The starting design was a helical minibinder of 93 residues, which laid its second and third helices against a YozE SAM-like domain-containing protein from Sphingomonas.

Target sequence: MQQQFGGWLVTQKGRIDWIGQLADSAARDPRFPQRADPDGVRAHLIARGADGDMFEMLDDAEREWRRGA

Starting binder sequence: SPEARARRRLFRIAFATIRREVLAFHEAVREPISDRQLDKIARRLAGKAVSLLGDDLTEAALERAVARLVERFKVNQGPVIAHQRRERGEPAQ

On binder helix 2, Q37, I41, R44 and L45 covered the target's acidic D51 and D53, while K48 rested on target W18. On helix 3, R72 paired with target E56; F73, N76 and Q77 surrounded target G52; and V80 and H83 met the patch around target I46. All structures and changes in binding were computed by a model that assessed predicted interfaces, and none was measured. Each trial mutated the baseline, meaning the best binder so far.

## Trial 1: Positions 44, 73 and 76

Mutating R to Y at position 44, F to Q at position 73 and N to V at position 76 made predicted binding far weaker. R44 had formed salt bridges with target D51 and D53, F73 had covered target G52 and D53, and N76 had hydrogen-bonded to target G52 and E56. The variant could not be placed reliably. Lost charge and hydrogen bonding were plausible causes, but no mutation was isolated.

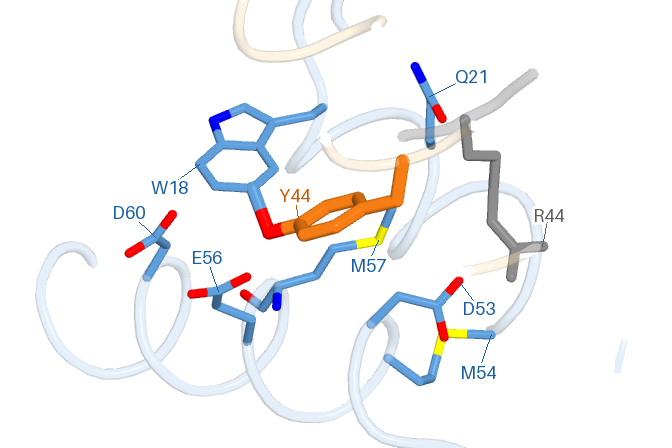
R to Y at position 44, with the old side chain gray, the new one orange and target residues, including D53 and M57, blue. Here and below, any dashes link polar atoms that lie close in one sampled model; the text goes by what most predictions agree on, which may be fewer bonds.

## Trial 2: Positions 45, 48 and 72

Together, L to R at position 45, K to W at position 48 and R to N at position 72 were predicted to destabilize the complex severely. The original residues had touched target D53, W18 and E56, respectively. No dependable arrangement emerged, perhaps because one new positive charge could not replace two removed elsewhere.

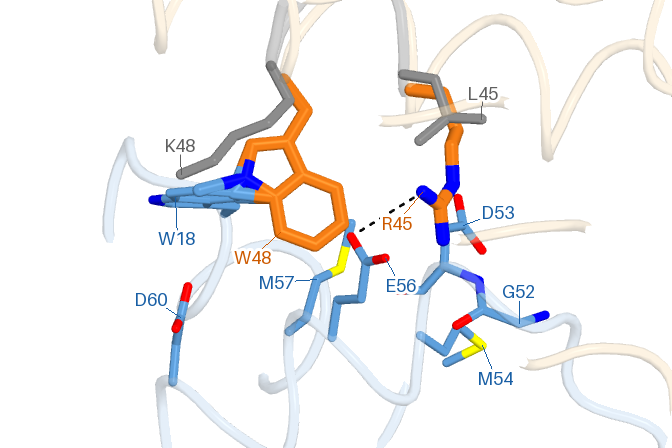
K to W at position 48 and L to R at position 45, near target W18 and D53.

## Trial 3: Positions 41, 76 and 80

The predicted effect of I to N at position 41, N to T at position 76 and V to L at position 80 was strongly negative. I41 had lain against target D51, N76 against target G52 and F55, and V80 against target I46, G49 and F55. Altered shapes may have spoiled this fit, although the new contacts were uncertain.

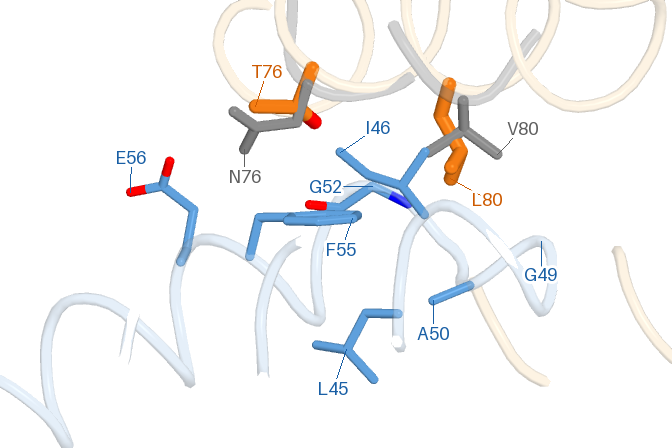
N to T at position 76 and V to L at position 80, overlaid on the earlier pose beside target I46, G52 and F55.

## Trial 4: Position 72

Predicted binding was weaker with R to K at position 72. The arginine had both packed against target E56 and formed a salt bridge with it. Lysine kept the charge but offered less reach and fewer hydrogen bonds, which may have mattered in this background. The variant's placement was too uncertain to confirm that.

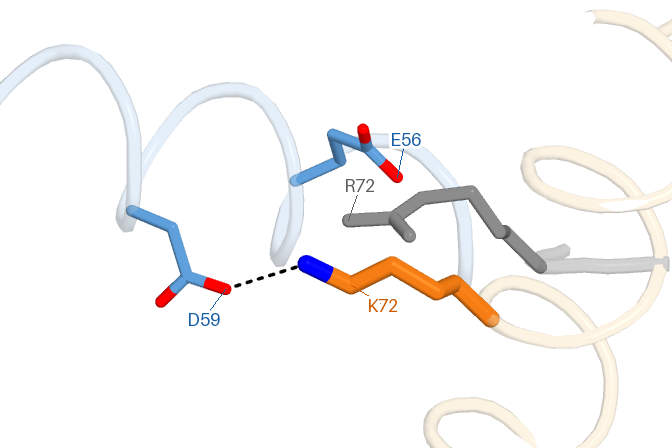
R to K at position 72, with target E56 and D59.

## Trial 5: Positions 69, 72 and 77

Combining L to I at position 69, R to H at position 72 and Q to H at position 77 had a large negative predicted effect. L69 had only grazed target W18, whereas R72 had paired with target E56 and Q77 had hydrogen-bonded to the target's G52 backbone. Mostly neutral and less flexible, histidine may have reproduced neither bond, but no trustworthy structure resulted.

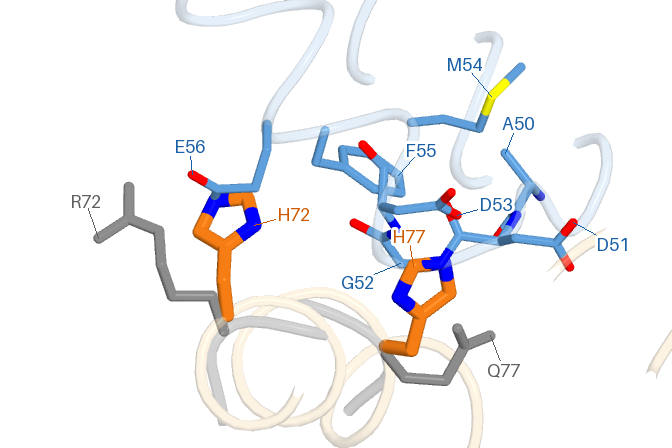
Q to H at position 77 and R to H at position 72, superimposed on the earlier pose near target G52 and E56.

## Trial 6: Position 79

Mutating P to L at position 79 was predicted to stabilize the complex. Proline had scarcely reached target I46, whereas leucine packed against it. Binder I41 gained contact with target D53, and R44 with target Q21 and M57, although N76 lost its hydrogen bonds to target G52 and E56. Removing proline, which disrupts helical backbone hydrogen bonding, may have steadied helix 3. This variant became the baseline.

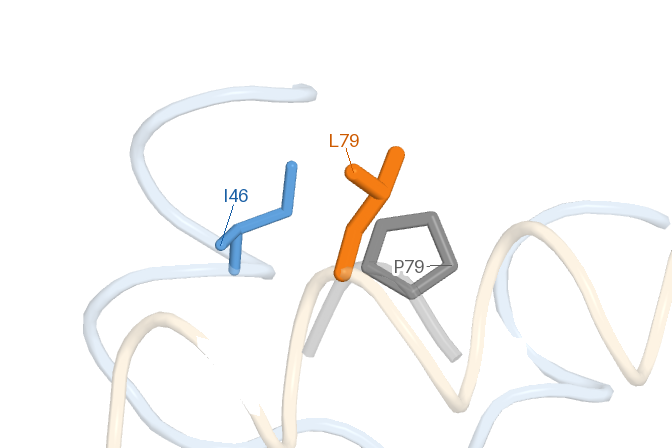
P to L at position 79, beside target I46.

## Trial 7: Position 80

With V to A at position 80, predicted binding became much weaker. Valine had occupied the nonpolar patch formed by target I46, G49 and F55. Alanine was probably too small to fill it, and the binder no longer had a well-defined placement.

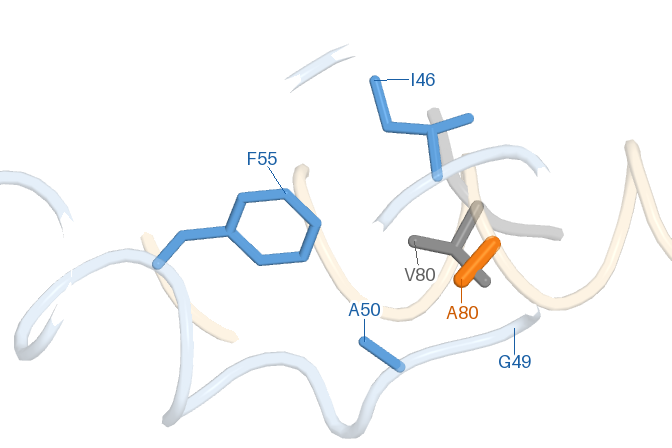
V to A at position 80, with target I46, G49 and F55.

## Trial 8: Position 79

Changing L to E at position 79 left predicted binding essentially unchanged. Packing against target I46 gave way to a salt bridge with target R42. The two contacts may have been of similar value, or the absence of proline may have mattered more than either. The baseline kept leucine.

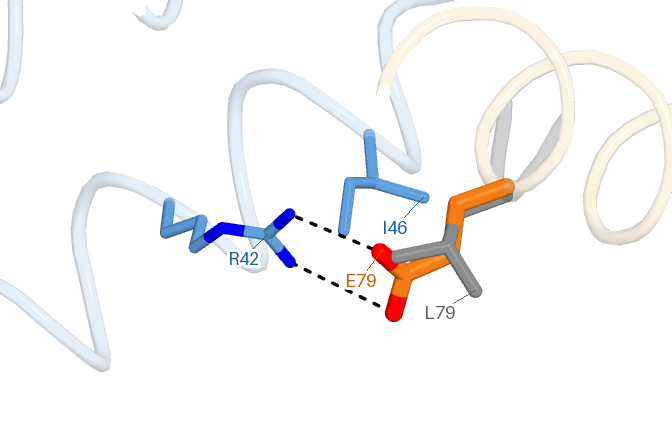
L to E at position 79, with target R42 and I46.

## Trial 9: Position 48

The mutation K to L at position 48 was predicted to destabilize the complex greatly. In the baseline, lysine lay against target W18 and formed a salt bridge with target D60, despite the like charge of target R63 nearby. Leucine's contacts could not be established, but losing that salt bridge was a likely cause.

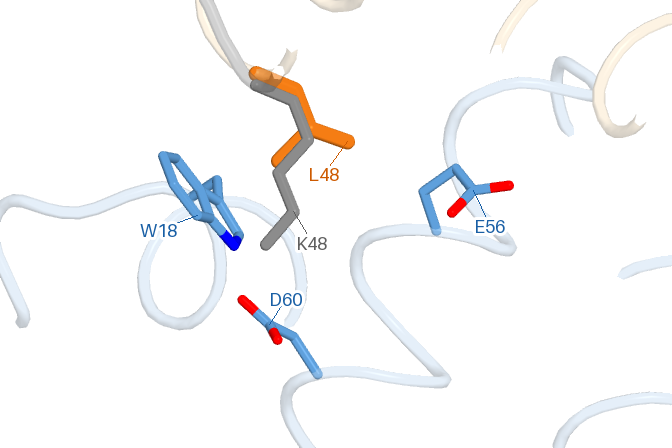
K to L at position 48, near target W18, E56 and D60.

## Trial 10: Positions 45, 48 and 76

Predicted binding was far weaker after L to R at position 45, K to R at position 48 and N to Q at position 76. L45 had contacted target D53, K48 target W18 and D60, and N76 target R42 and F55. All three replacements were longer and may have crowded the interface, though the modelled arrangement was unreliable.

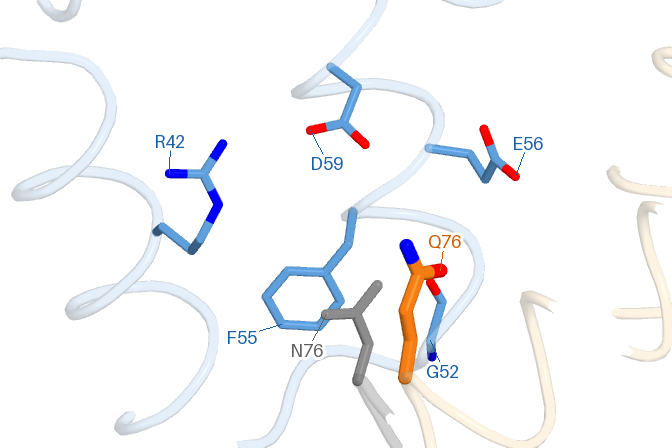
N to Q at position 76, with target R42, G52 and F55.

## Trial 11: Position 77

On its own, Q to Y at position 77 had a strongly negative predicted effect. Glutamine had nestled against target G52 and hydrogen-bonded to its backbone. Glycine permits a close approach, which a bulky ring probably could not match, and the variant found no convincing placement.

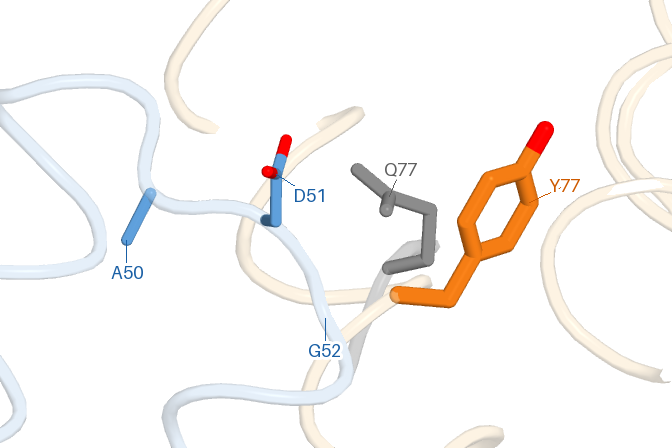
Q to Y at position 77, laid onto the earlier pose beside target A50, D51 and G52.

## Trial 12: Position 37

Predicted binding grew stronger with Q to K at position 37. A hydrogen bond to target D51 was replaced by a salt bridge and packing against the same residue. A flexible, positive side chain appeared to suit this acidic loop position, and K37 joined L79 in the baseline.

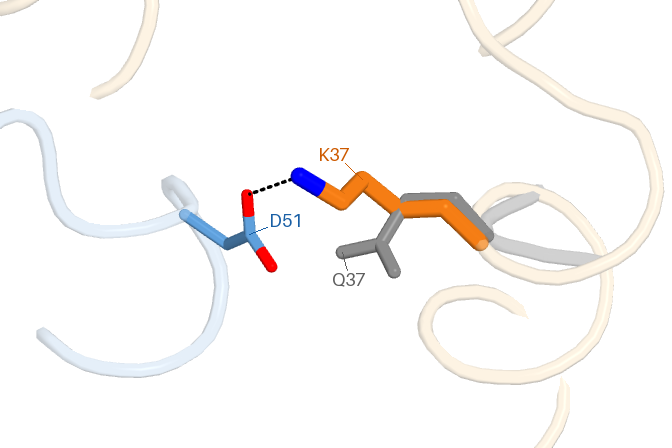
Q to K at position 37, beside target D51.

## Trial 13: Positions 44, 45 and 77

The combination of R to L at position 44, L to E at position 45 and Q to Y at position 77 was predicted to destabilize the complex sharply. R44 had engaged target Q21, D53 and M57, L45 target D53, and Q77 target G52. The new contacts were unresolved. A more negative helix 2 may have repelled the target, but Y77 alone had already caused a large loss.

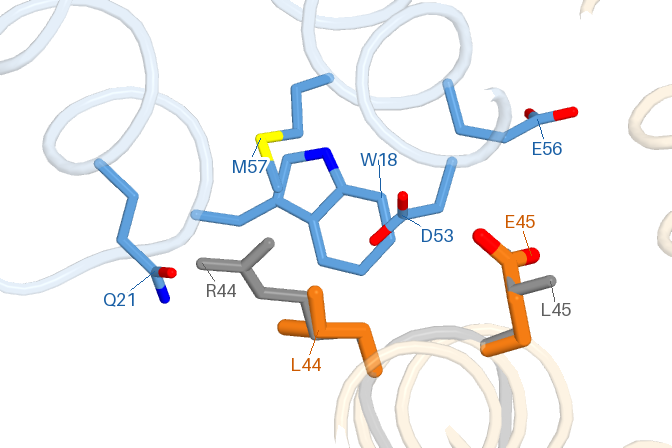
R to L at position 44 and L to E at position 45, overlaid on the earlier pose near target Q21, D53 and M57.

## Trial 14: Positions 44, 73 and 84

Much weaker predicted binding followed R to H at position 44, F to Y at position 73 and Q to L at position 84. R44 had paired with target D53, F73 had covered target G52, and Q84 had hydrogen-bonded to the target backbone at I46 and A47. The polar contacts were probably lost, but the structure was uncertain and the mutations' effects could not be separated.

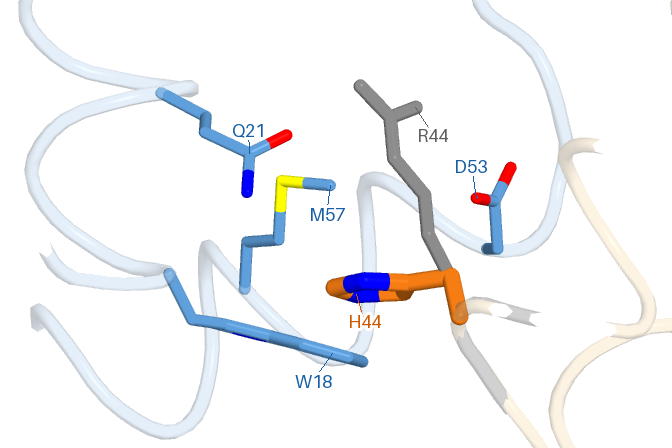
R to H at position 44, superimposed on the earlier pose with target Q21, D53 and M57.

## Trial 15: Position 69

The predicted effect of L to S at position 69 was large and negative. Leucine had packed against target E56, which serine only brushed. Binder R44 lost its hydrogen bond to target Q21, yet both it and binder R72 gained contacts. These shifts hardly explained the size of the loss, so leucine may also have supported the binder's fold.

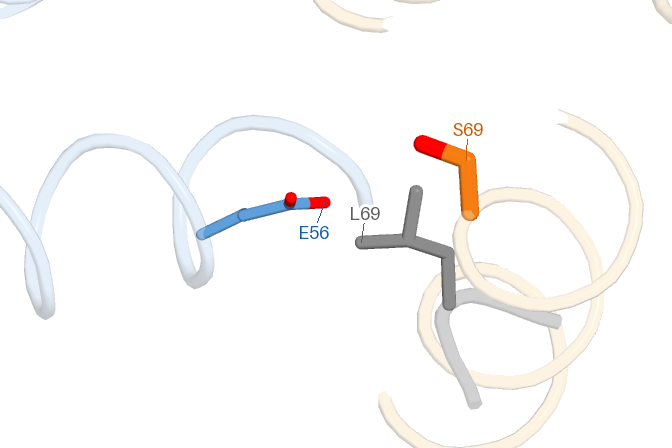
L to S at position 69, near target E56.

## Trial 16: Positions 26, 51 and 72

Together, H to F at position 26, S to E at position 51 and R to K at position 72 made predicted binding stronger. Binder positions 26 and 51 had no persistent target contact before or after, and K72 packed against target E56 without the former salt bridge. Binder R44 gained a salt bridge with target D51 and exchanged its hydrogen bond to target Q21 for packing, while L45 reached target W18. Binder I41 and L69 lost contact with target D53 and E56, respectively. K72 alone had been unfavorable in an earlier baseline, and the contacts did not reveal which mutation helped. All three were carried forward.

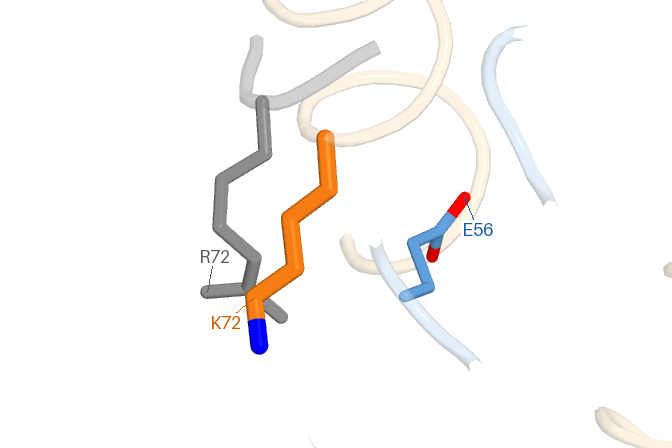
R to K at position 72, beside target E56.

## The resulting design

The best design came from trial 16 and differed from the start by F26, K37, E51, K72 and L79. Its predicted binding was far stronger than the starting design's, and its interface was modelled with confidence.

Final binder sequence: SPEARARRRLFRIAFATIRREVLAFFEAVREPISDRKLDKIARRLAGKAVELLGDDLTEAALERAVARLVEKFKVNQGLVIAHQRRERGEPAQ

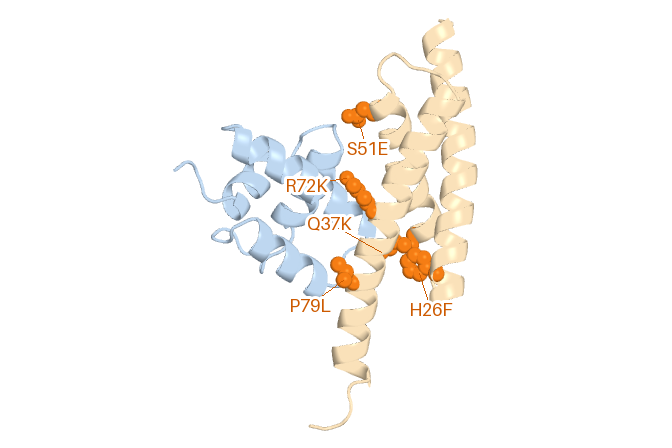
The final complex, with the target pale blue, the binder pale orange and side chains that differ from the start as orange spheres.

On helix 2, the predictions favored long, positive side chains facing the target's acids: K37 at target D51, R44 at target D51 and D53, and K48 at target D60 and across W18. Nonpolar I41 and L45 packed between these binder residues. On helix 3, they favored glutamine at position 77 for the target's G52 backbone, valine at 80 for target G49 and F55, and leucine at 69. Binder F73, N76 and H83 added packing, although none was tested alone. Position 79 accepted leucine or glutamate, while the choice of arginine or lysine at 72 appeared to depend on context.

The predictions argued against proline at position 79, an aromatic ring at 77, smaller side chains at 69 or 80, and removing positive charge from the binding face of helix 2.